Interviewer: What chemical problem does this site pose?

Designer: The target, immunity protein Imm1 of a predicted polymorphic toxin system from Actinokineospora, presents aromatic and aliphatic side chains mixed with charged ones. An antibody Fv must cover the greasy parts while satisfying the polar groups. All structures and outcomes here are computed predictions, with no binding measured.

Interviewer: The target sequence is: MTDDIPPITHLGFISMDTIPTGTDLVKEVRALNAAGVEIPWMWVLTEERMDFSDEAQPALAFGVHNEVGAVQWQIGGETFLPVGGANPEWVAYWLAGFHESYMRPHTEVTVETALSAVAEFLETRRRPTCVEWRRGESLVEALEGAD

The starting Fv is: VH: DVQLQESGPSLVKPSQTLSLTCSVTGDSISLNYWSWIRKFPGNRLEYMGYVNYDGITRYNPSLKSRISITRDTSKNQYYLDLNSVTTEDTATYYCANLGFEYWGQGTLVTVSA VL: DIVLTQSPATLSVTPGNSVSLSCRASQSVSKILHWYQQKSHESPRLLIKYISSRASGIPSRFSGSGSGTDFTLSINSVETEDFGMYFCQQSGGKHITFGGGTKLEIK

The predicted pose of the binder on its target:
Amino acid sequence: MTDDIPPITHLGFISMDTIPTGTDLVKEVRALNAAGVEIPWMWVLTEERMDFSDEAQPALAFGVHNEVGAVQWQIGGETFLPVGGANPEWVAYWLAGFHESYMRPHTEVTVETALSAVAEFLETRRRPTCVEWRRGESLVEALEGAD
Amino acid sequence: DVQLQESGPSLVKPSQTLSLTCSVTGDSISLNYWSWIRKFPGNRLEYMGYVNYDGITRYNPSLKSRISITRDTSKNQYYLDLNSVTTEDTATYYCANLGFEYWGQGTLVTVSA
Amino acid sequence: DIVLTQSPATLSVTPGNSVSLSCRASQSVSKILHWYQQKSHESPRLLIKYISSRASGIPSRFSGSGSGTDFTLSINSVETEDFGMYFCQQSGGKHITFGGGTKLEIK
Repeated sequence: MTDDIPPITHLGFISMDTIPTGTDLVKEVRALNAAGVEIPWMWVLTEERMDFSDEAQPALAFGVHNEVGAVQWQIGGETFLPVGGANPEWVAYWLAGFHESYMRPHTEVTVETALSAVAEFLETRRRPTCVEWRRGESLVEALEGAD
Repeated sequence: DVQLQESGPSLVKPSQTLSLTCSVTGDSISLNYWSWIRKFPGNRLEYMGYVNYDGITRYNPSLKSRISITRDTSKNQYYLDLNSVTTEDTATYYCANLGFEYWGQGTLVTVSA
Repeated sequence: DIVLTQSPATLSVTPGNSVSLSCRASQSVSKILHWYQQKSHESPRLLIKYISSRASGIPSRFSGSGSGTDFTLSINSVETEDFGMYFCQQSGGKHITFGGGTKLEIK
């Protein structure tokens, strides 16, 4: 049997309402990553599937690349980054391992920190407190610094 | 069910701007990346670029100076503008989500004097 | 850019026979290699993702294999509904690229 990539990890945008009963997202991502990943993978996790007219819905972007993880929190057009996020530059991460996307500068943490943040968001539906957050630059300012 | 539909002119003159609309209907779409792909005569496919939920765009470098992808979330639509077209831009244009699970039906655009 | 070279350009086959379609990458695609089918007057349809994982609803006569830069789509016992274009596509490099396609046609 070839590499066993879990079906939930093939969805780049995951809403909590659409996670099948009995599916453990953190376990599936951890299993994928433990097998070794050549390129970084990322996903975007939200609470609800159907309410994107509500600009206040938070989104947790998270990624894994072996021992490295990444997290970014977005709500209401504002972006929050982990204090001490390591990467100095934009880093390519592949959405569901399928298509190139990105993580902002200062988003990389340990994989265990990233997965703990995902687990907390899944449980509480609130911004993870296991990560210390700071307000990031506006999107306009961040893009001016890149290209 | 999510459905995508391209609309716009089927004939554009050289040097003009090709403008297309993709209308998305069905279930409320999640936070996603929205892309344009085209198929030339002779069946060659070319990825053109995307716009994501934040409004960030990424374009195929071969089109970078001519392409613009924009969106209007209030209408649940996104758009392609391709400037300064030539006959080599004649193709069937598709809109699709990133992951290419949902595709529009495609619209043939002919660039001809 | 990563160039994907598909061969043959056209493959004529009698229904019931099995075929293999080749896709070769100019450099590593980090296992992010996918296959699409496009029948006449239809949009592309995802067949295989990540080299060998069948997409939902794809018949088991379709399979993918390969490693490094050399990838294969196999169709066991081709059916009349299988005729059309087949494309490989990679996302492992800096930019998404498609192969030039293989036309599968009736002999």

Numbering is sequential along each chain. Binder residues are marked HC (heavy chain) or LC (light chain), and unmarked residues are the target's. What does HC N32Y do in CDR-H1?

Designer: HC Asn32 rests against Phe13. The mutation is predicted to be deleterious. Tyrosine only grazes Phe13, so its extra bulk seems to buy nothing.

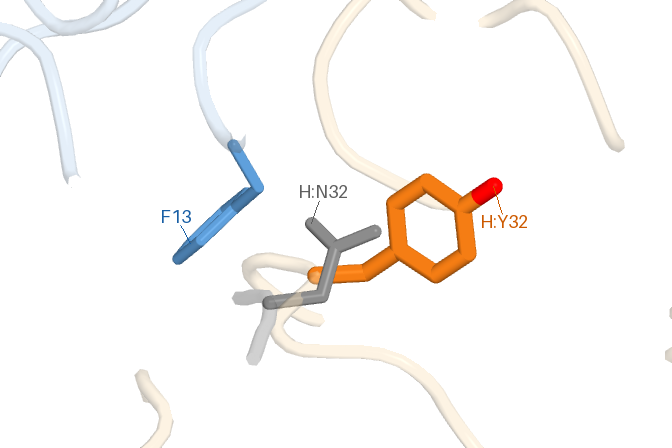
HC N32Y beside Phe13, with the old side chain gray, the new one orange and target residues blue. The close-ups each come from a single predicted structure, whose polar contacts are dashed; the description keeps to bonds found in a majority of the models.

Interviewer: And HC Y50T, in CDR-H2?

Designer: HC Tyr50 lies against His99. The modelled interaction gets stronger, and this becomes the working design. Threonine hardly reaches His99, but HC Arg58 now meets Glu100 and LC Ser28 hydrogen-bonds to Glu38, although HC Asn32 and HC Asn52 lose contacts. Removing the ring may let the Fv settle differently.

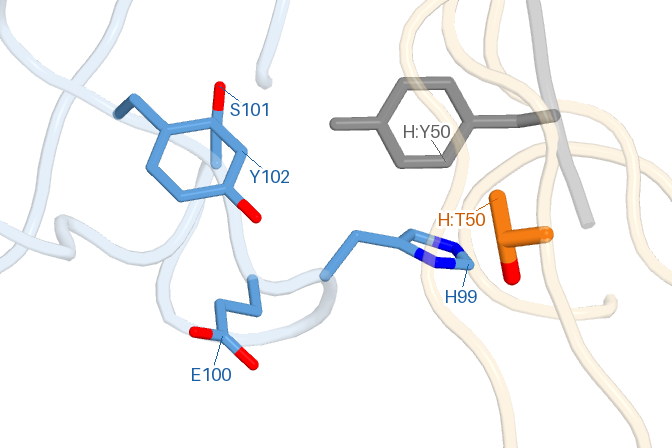
HC Y50T with His99, Glu100, Ser101 and Tyr102.

Interviewer: What about LC S52H, in CDR-L2?

Designer: LC Ser52 hydrogen-bonds to Asp4. The change is predicted to be neutral, so serine stays. Histidine merely brushes Asp4, while LC Lys31 gains a salt bridge to Asp3, perhaps compensating.

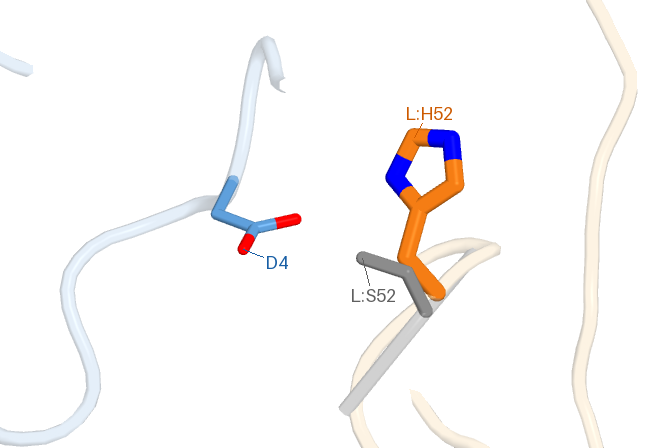
LC S52H near Asp4.

Interviewer: How does HC G99K fare in CDR-H3?

Designer: HC Gly99 hydrogen-bonds to His99 through its backbone. Lysine is predicted to weaken binding greatly, and no reliable placement of the Fv emerges. So close an approach probably leaves no room for a side chain.

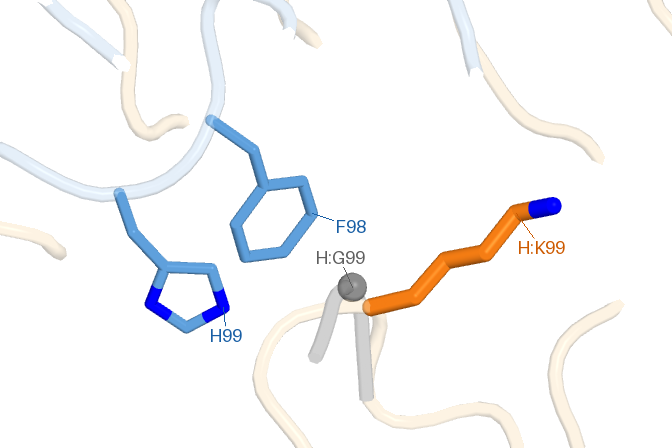
HC G99K laid onto the earlier pose, with target Phe98 and His99.

Interviewer: What happens with LC S53V?

Designer: LC Ser53, in CDR-L2, only skims Ile5 and His10. Valine is inferior by the score. It does sit against His10, and contacts rearrange as far away as CDR-H2, but these changes do not explain the decline.

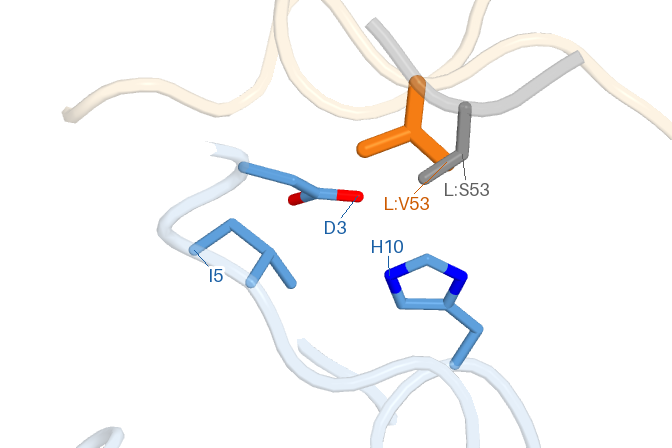
LC S53V with Asp3, Ile5 and His10.

Interviewer: And HC I56P, in CDR-H2?

Designer: HC Ile56 covers Tyr102, Leu139 and Leu143. Proline is predicted to be harmful. It trades Leu139 for Trp90, and HC Asp54 also leaves Leu139, pairing with Arg104. The constrained backbone may pull the loop off that leucine.

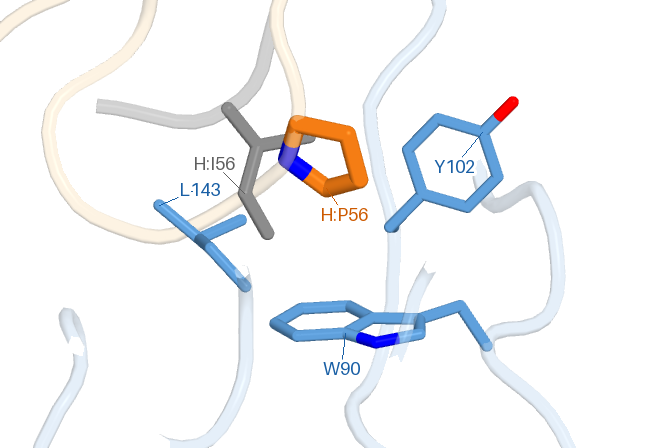
HC I56P with Trp90, Tyr102 and Leu143, the old binder laid onto the new pose.

Interviewer: What does HC L98F do in CDR-H3?

Designer: HC Leu98 touches Phe13, Leu95 and His99. This step is predicted to strengthen binding, so it joins HC Y50T in the working design. The ring keeps Leu95 and His99, gives up Phe13 and reaches Gly12 and Ala96, plausibly filling the space over these small residues. HC Asn32 regains Phe13, and the LC Lys31 bridge to Asp3 forms.

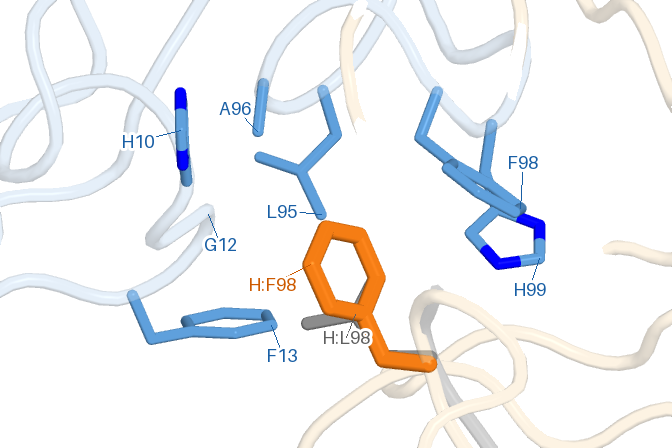
HC L98F with target Gly12, Phe13, Leu95, Ala96 and His99.

Interviewer: How does HC N32Y behave on this background?

Designer: HC Asn32 again sits against Phe13. The modelled interaction gets much weaker. Tyrosine holds Phe13 and hydrogen-bonds to Arg49, but LC Lys31 loses Asp3 and LC Tyr50 loses Ile5. On both backgrounds, the ring seems too bulky here.

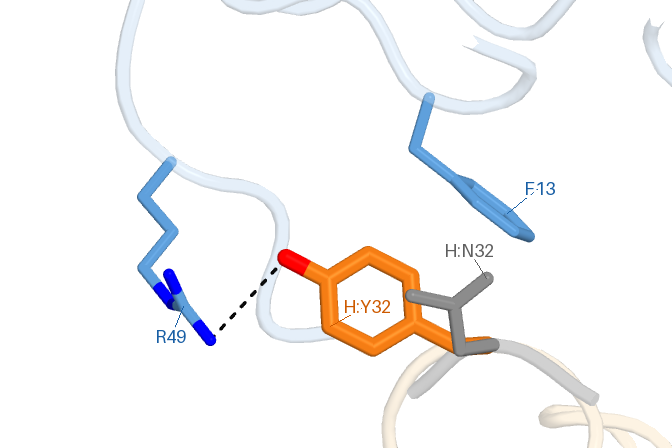
HC N32Y with Phe13 and Arg49.

Interviewer: What about HC R58V, in CDR-H2?

Designer: HC Arg58 forms a salt bridge with Glu100. The mutation is predicted to be harmless, though it offers no gain and arginine stays. Valine still touches Glu100, so the charge pair appears dispensable, as exposed ones often are.

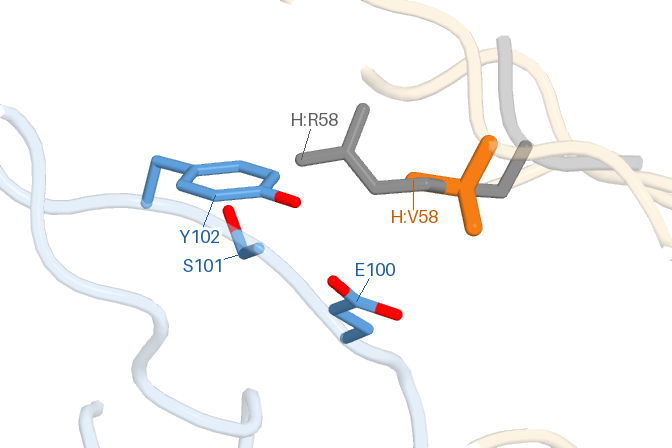
HC R58V with Glu100, Ser101 and Tyr102.

Interviewer: And HC F100H, in CDR-H3?

Designer: HC Phe100 leans on the target's Phe98 and His99. Histidine is predicted to weaken binding. It retains only target Phe98, and a smaller, more polar ring probably covers this patch less well.

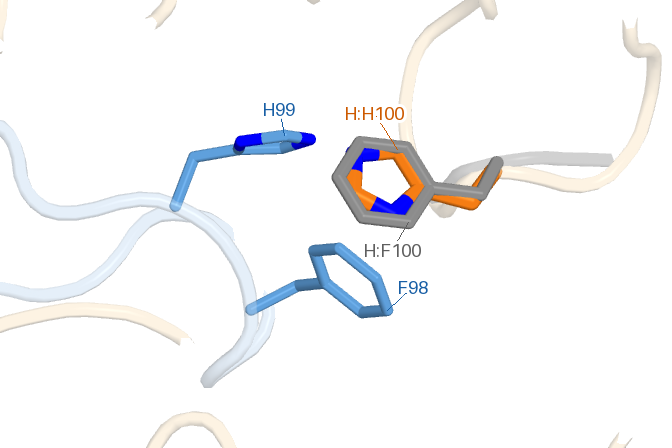
HC F100H with target Phe98 and His99.

Interviewer: What follows from LC S91Y, in CDR-L3?

Designer: LC Ser91 hydrogen-bonds through its backbone to Trp94, and both touches target Phe98 and bonds to its backbone. Tyrosine is far inferior by the score, leaving no trustworthy model of the complex. A large ring likely cannot fit this snug polar spot.

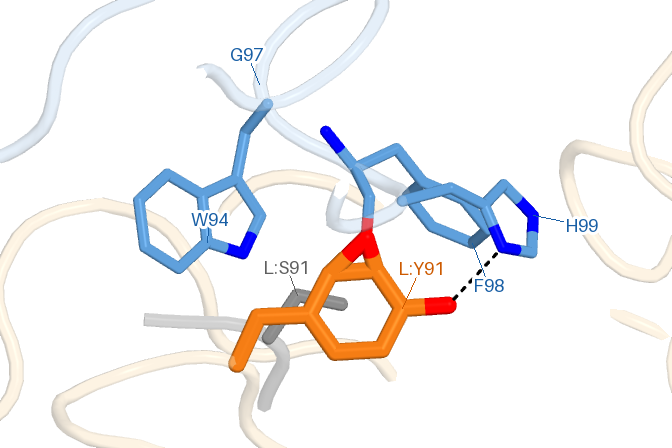
LC S91Y with target Trp94, Gly97, Phe98 and His99.

Interviewer: How about LC Y50L, in CDR-L2?

Designer: LC Tyr50 lies across Ile5, His10 and Trp41 and hydrogen-bonds to the Ala96 backbone. Leucine is predicted to be highly deleterious. It keeps His10 and Trp41, but Ile5 and the hydrogen bond go, and the Fv shifts. Tyrosine's ring and hydroxyl probably anchor it together.

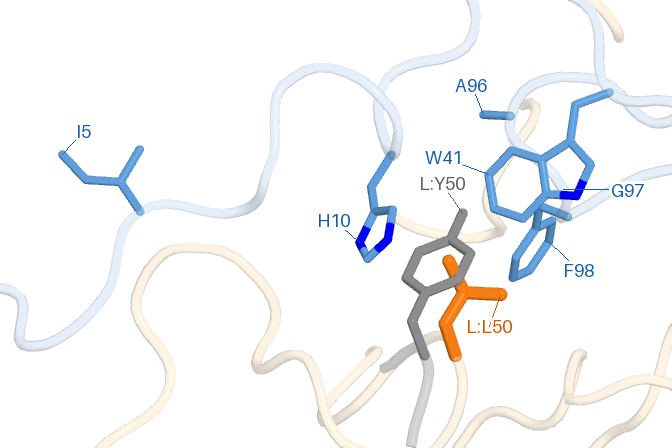
LC Y50L with Ile5, His10, Trp41 and Ala96.

Interviewer: And HC Y33W, in CDR-H1?

Designer: HC Tyr33 contacts Phe13, Leu95, His99 and Ser101, hydrogen-bonding to that serine. With tryptophan, the modelled interaction gets far weaker. The indole adds Glu100, but the Ser101 bond disappears, as does the bond from HC Gly99 to His99. Broader contact apparently cannot replace well-placed hydrogen bonds.

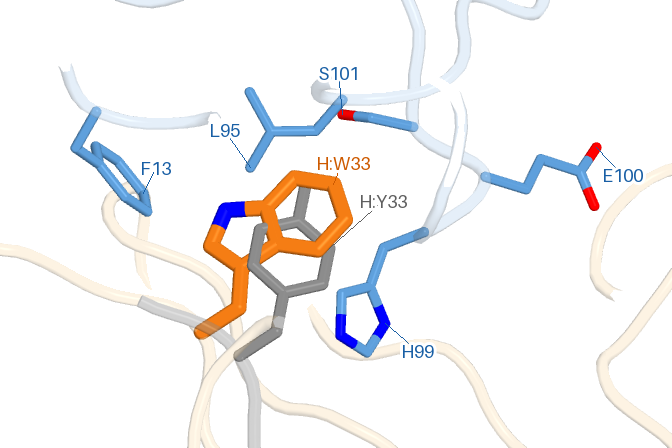
HC Y33W with Phe13, Leu95, His99, Glu100 and Ser101.

Interviewer: What does HC Y53R do in CDR-H2?

Designer: HC Tyr53 nestles against Phe13 and Phe52. Arginine is predicted to be very harmful. It keeps Phe13 and hydrogen-bonds to Gln74 but leaves Phe52. A flexible, charged chain likely suits this aromatic surface poorly.

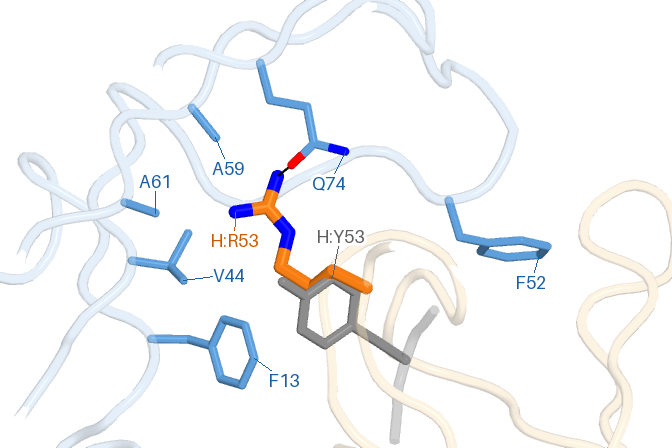
HC Y53R with Phe13, Phe52 and Gln74.

Interviewer: What about HC F100N?

Designer: HC Phe100 still spans target Phe98 and His99. Asparagine is inferior by the score. Like histidine, it loses His99, suggesting that the position needs a large nonpolar face.

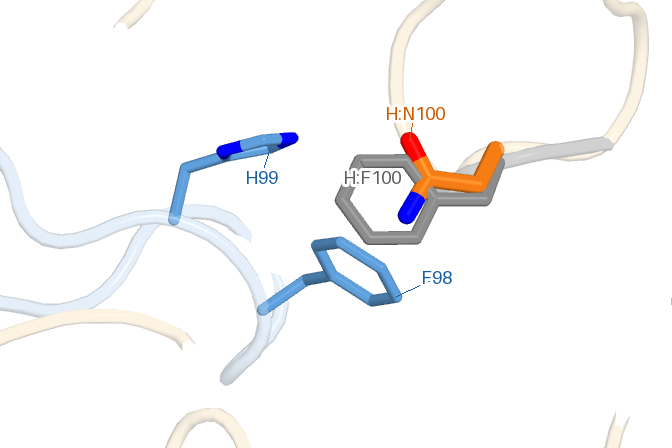
HC F100N with target Phe98 and His99.

Interviewer: And LC S91I?

Designer: LC Ser91 has its hydrogen bonds to Trp94 and target Phe98. Isoleucine is predicted to weaken binding severely, and the complex cannot be modelled with confidence. As with tyrosine, added bulk and the loss of serine's own hydroxyl could each be responsible.

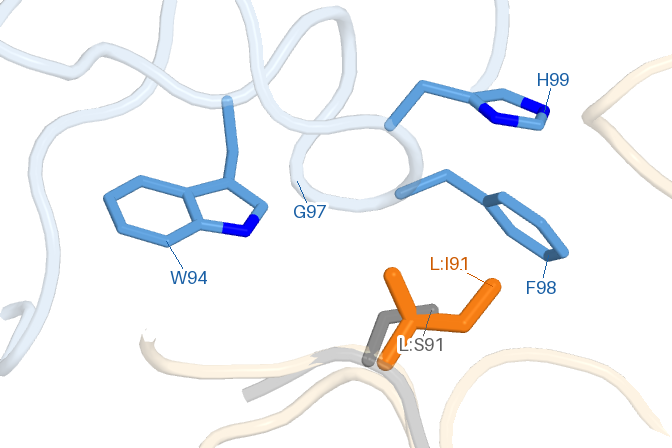
LC S91I laid onto the earlier pose, with target Trp94, Gly97, Phe98 and His99.

Interviewer: How does LC S53I fare?

Designer: LC Ser53 makes only glancing contact with Ile5 and His10. The mutation is predicted to be deleterious. Isoleucine meets His10, while HC Gly99 loses its hydrogen bond and LC Ile96 leaves target Phe98. Valine also reached His10 and fared worse, so branched hydrophobic groups may crowd this edge.

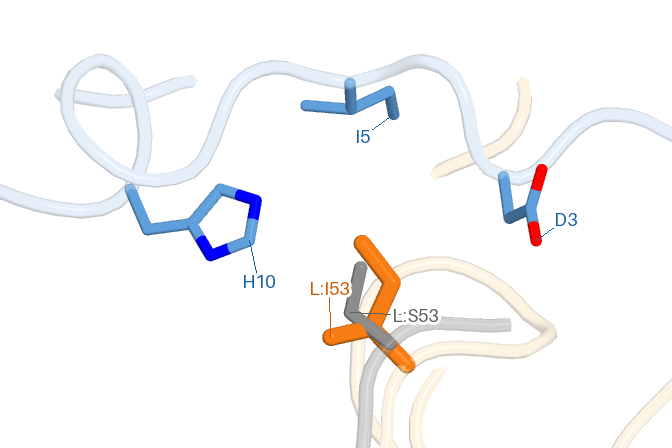
LC S53I with Asp3, Ile5 and His10.

Interviewer: Which design comes out best?

Designer: The one with HC Y50T and HC L98F. It is far superior to the start by the score, with a confidently modelled interface.

Its sequence is: VH: DVQLQESGPSLVKPSQTLSLTCSVTGDSISLNYWSWIRKFPGNRLEYMGTVNYDGITRYNPSLKSRISITRDTSKNQYYLDLNSVTTEDTATYYCANFGFEYWGQGTLVTVSA VL: DIVLTQSPATLSVTPGNSVSLSCRASQSVSKILHWYQQKSHESPRLLIKYISSRASGIPSRFSGSGSGTDFTLSINSVETEDFGMYFCQQSGGKHITFGGGTKLEIK

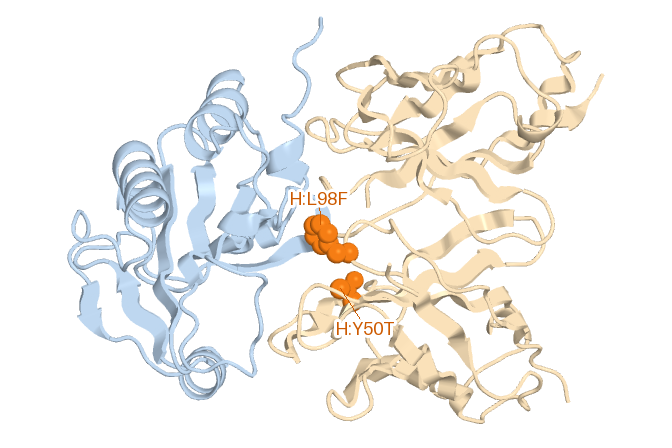
The final complex, target pale blue and binder pale orange, with changed side chains as orange spheres.

Interviewer: So what does this target want from a binder?

Designer: The predictions favor aromatic cover around the target's Leu95 to His99 stretch, with phenylalanine at HC 98 and HC 100. They favor tyrosine at HC 33 and LC 50, where the ring comes with a hydrogen bond, and at HC 53, facing Phe13 and Phe52. Isoleucine at HC 56 suits Tyr102, Leu139 and Leu143.

Between these, they favor small residues: HC Gly99 and LC Ser91 at the close backbone contacts, and threonine over tyrosine at HC 50. HC 58 and LC 52 appear more tolerant. The changes they disfavor are bulk at the tight positions or HC 32, tryptophan at HC 33, proline at HC 56, branched hydrophobic groups at LC 53, and polar or charged replacements for the rings at HC 53 and HC 100.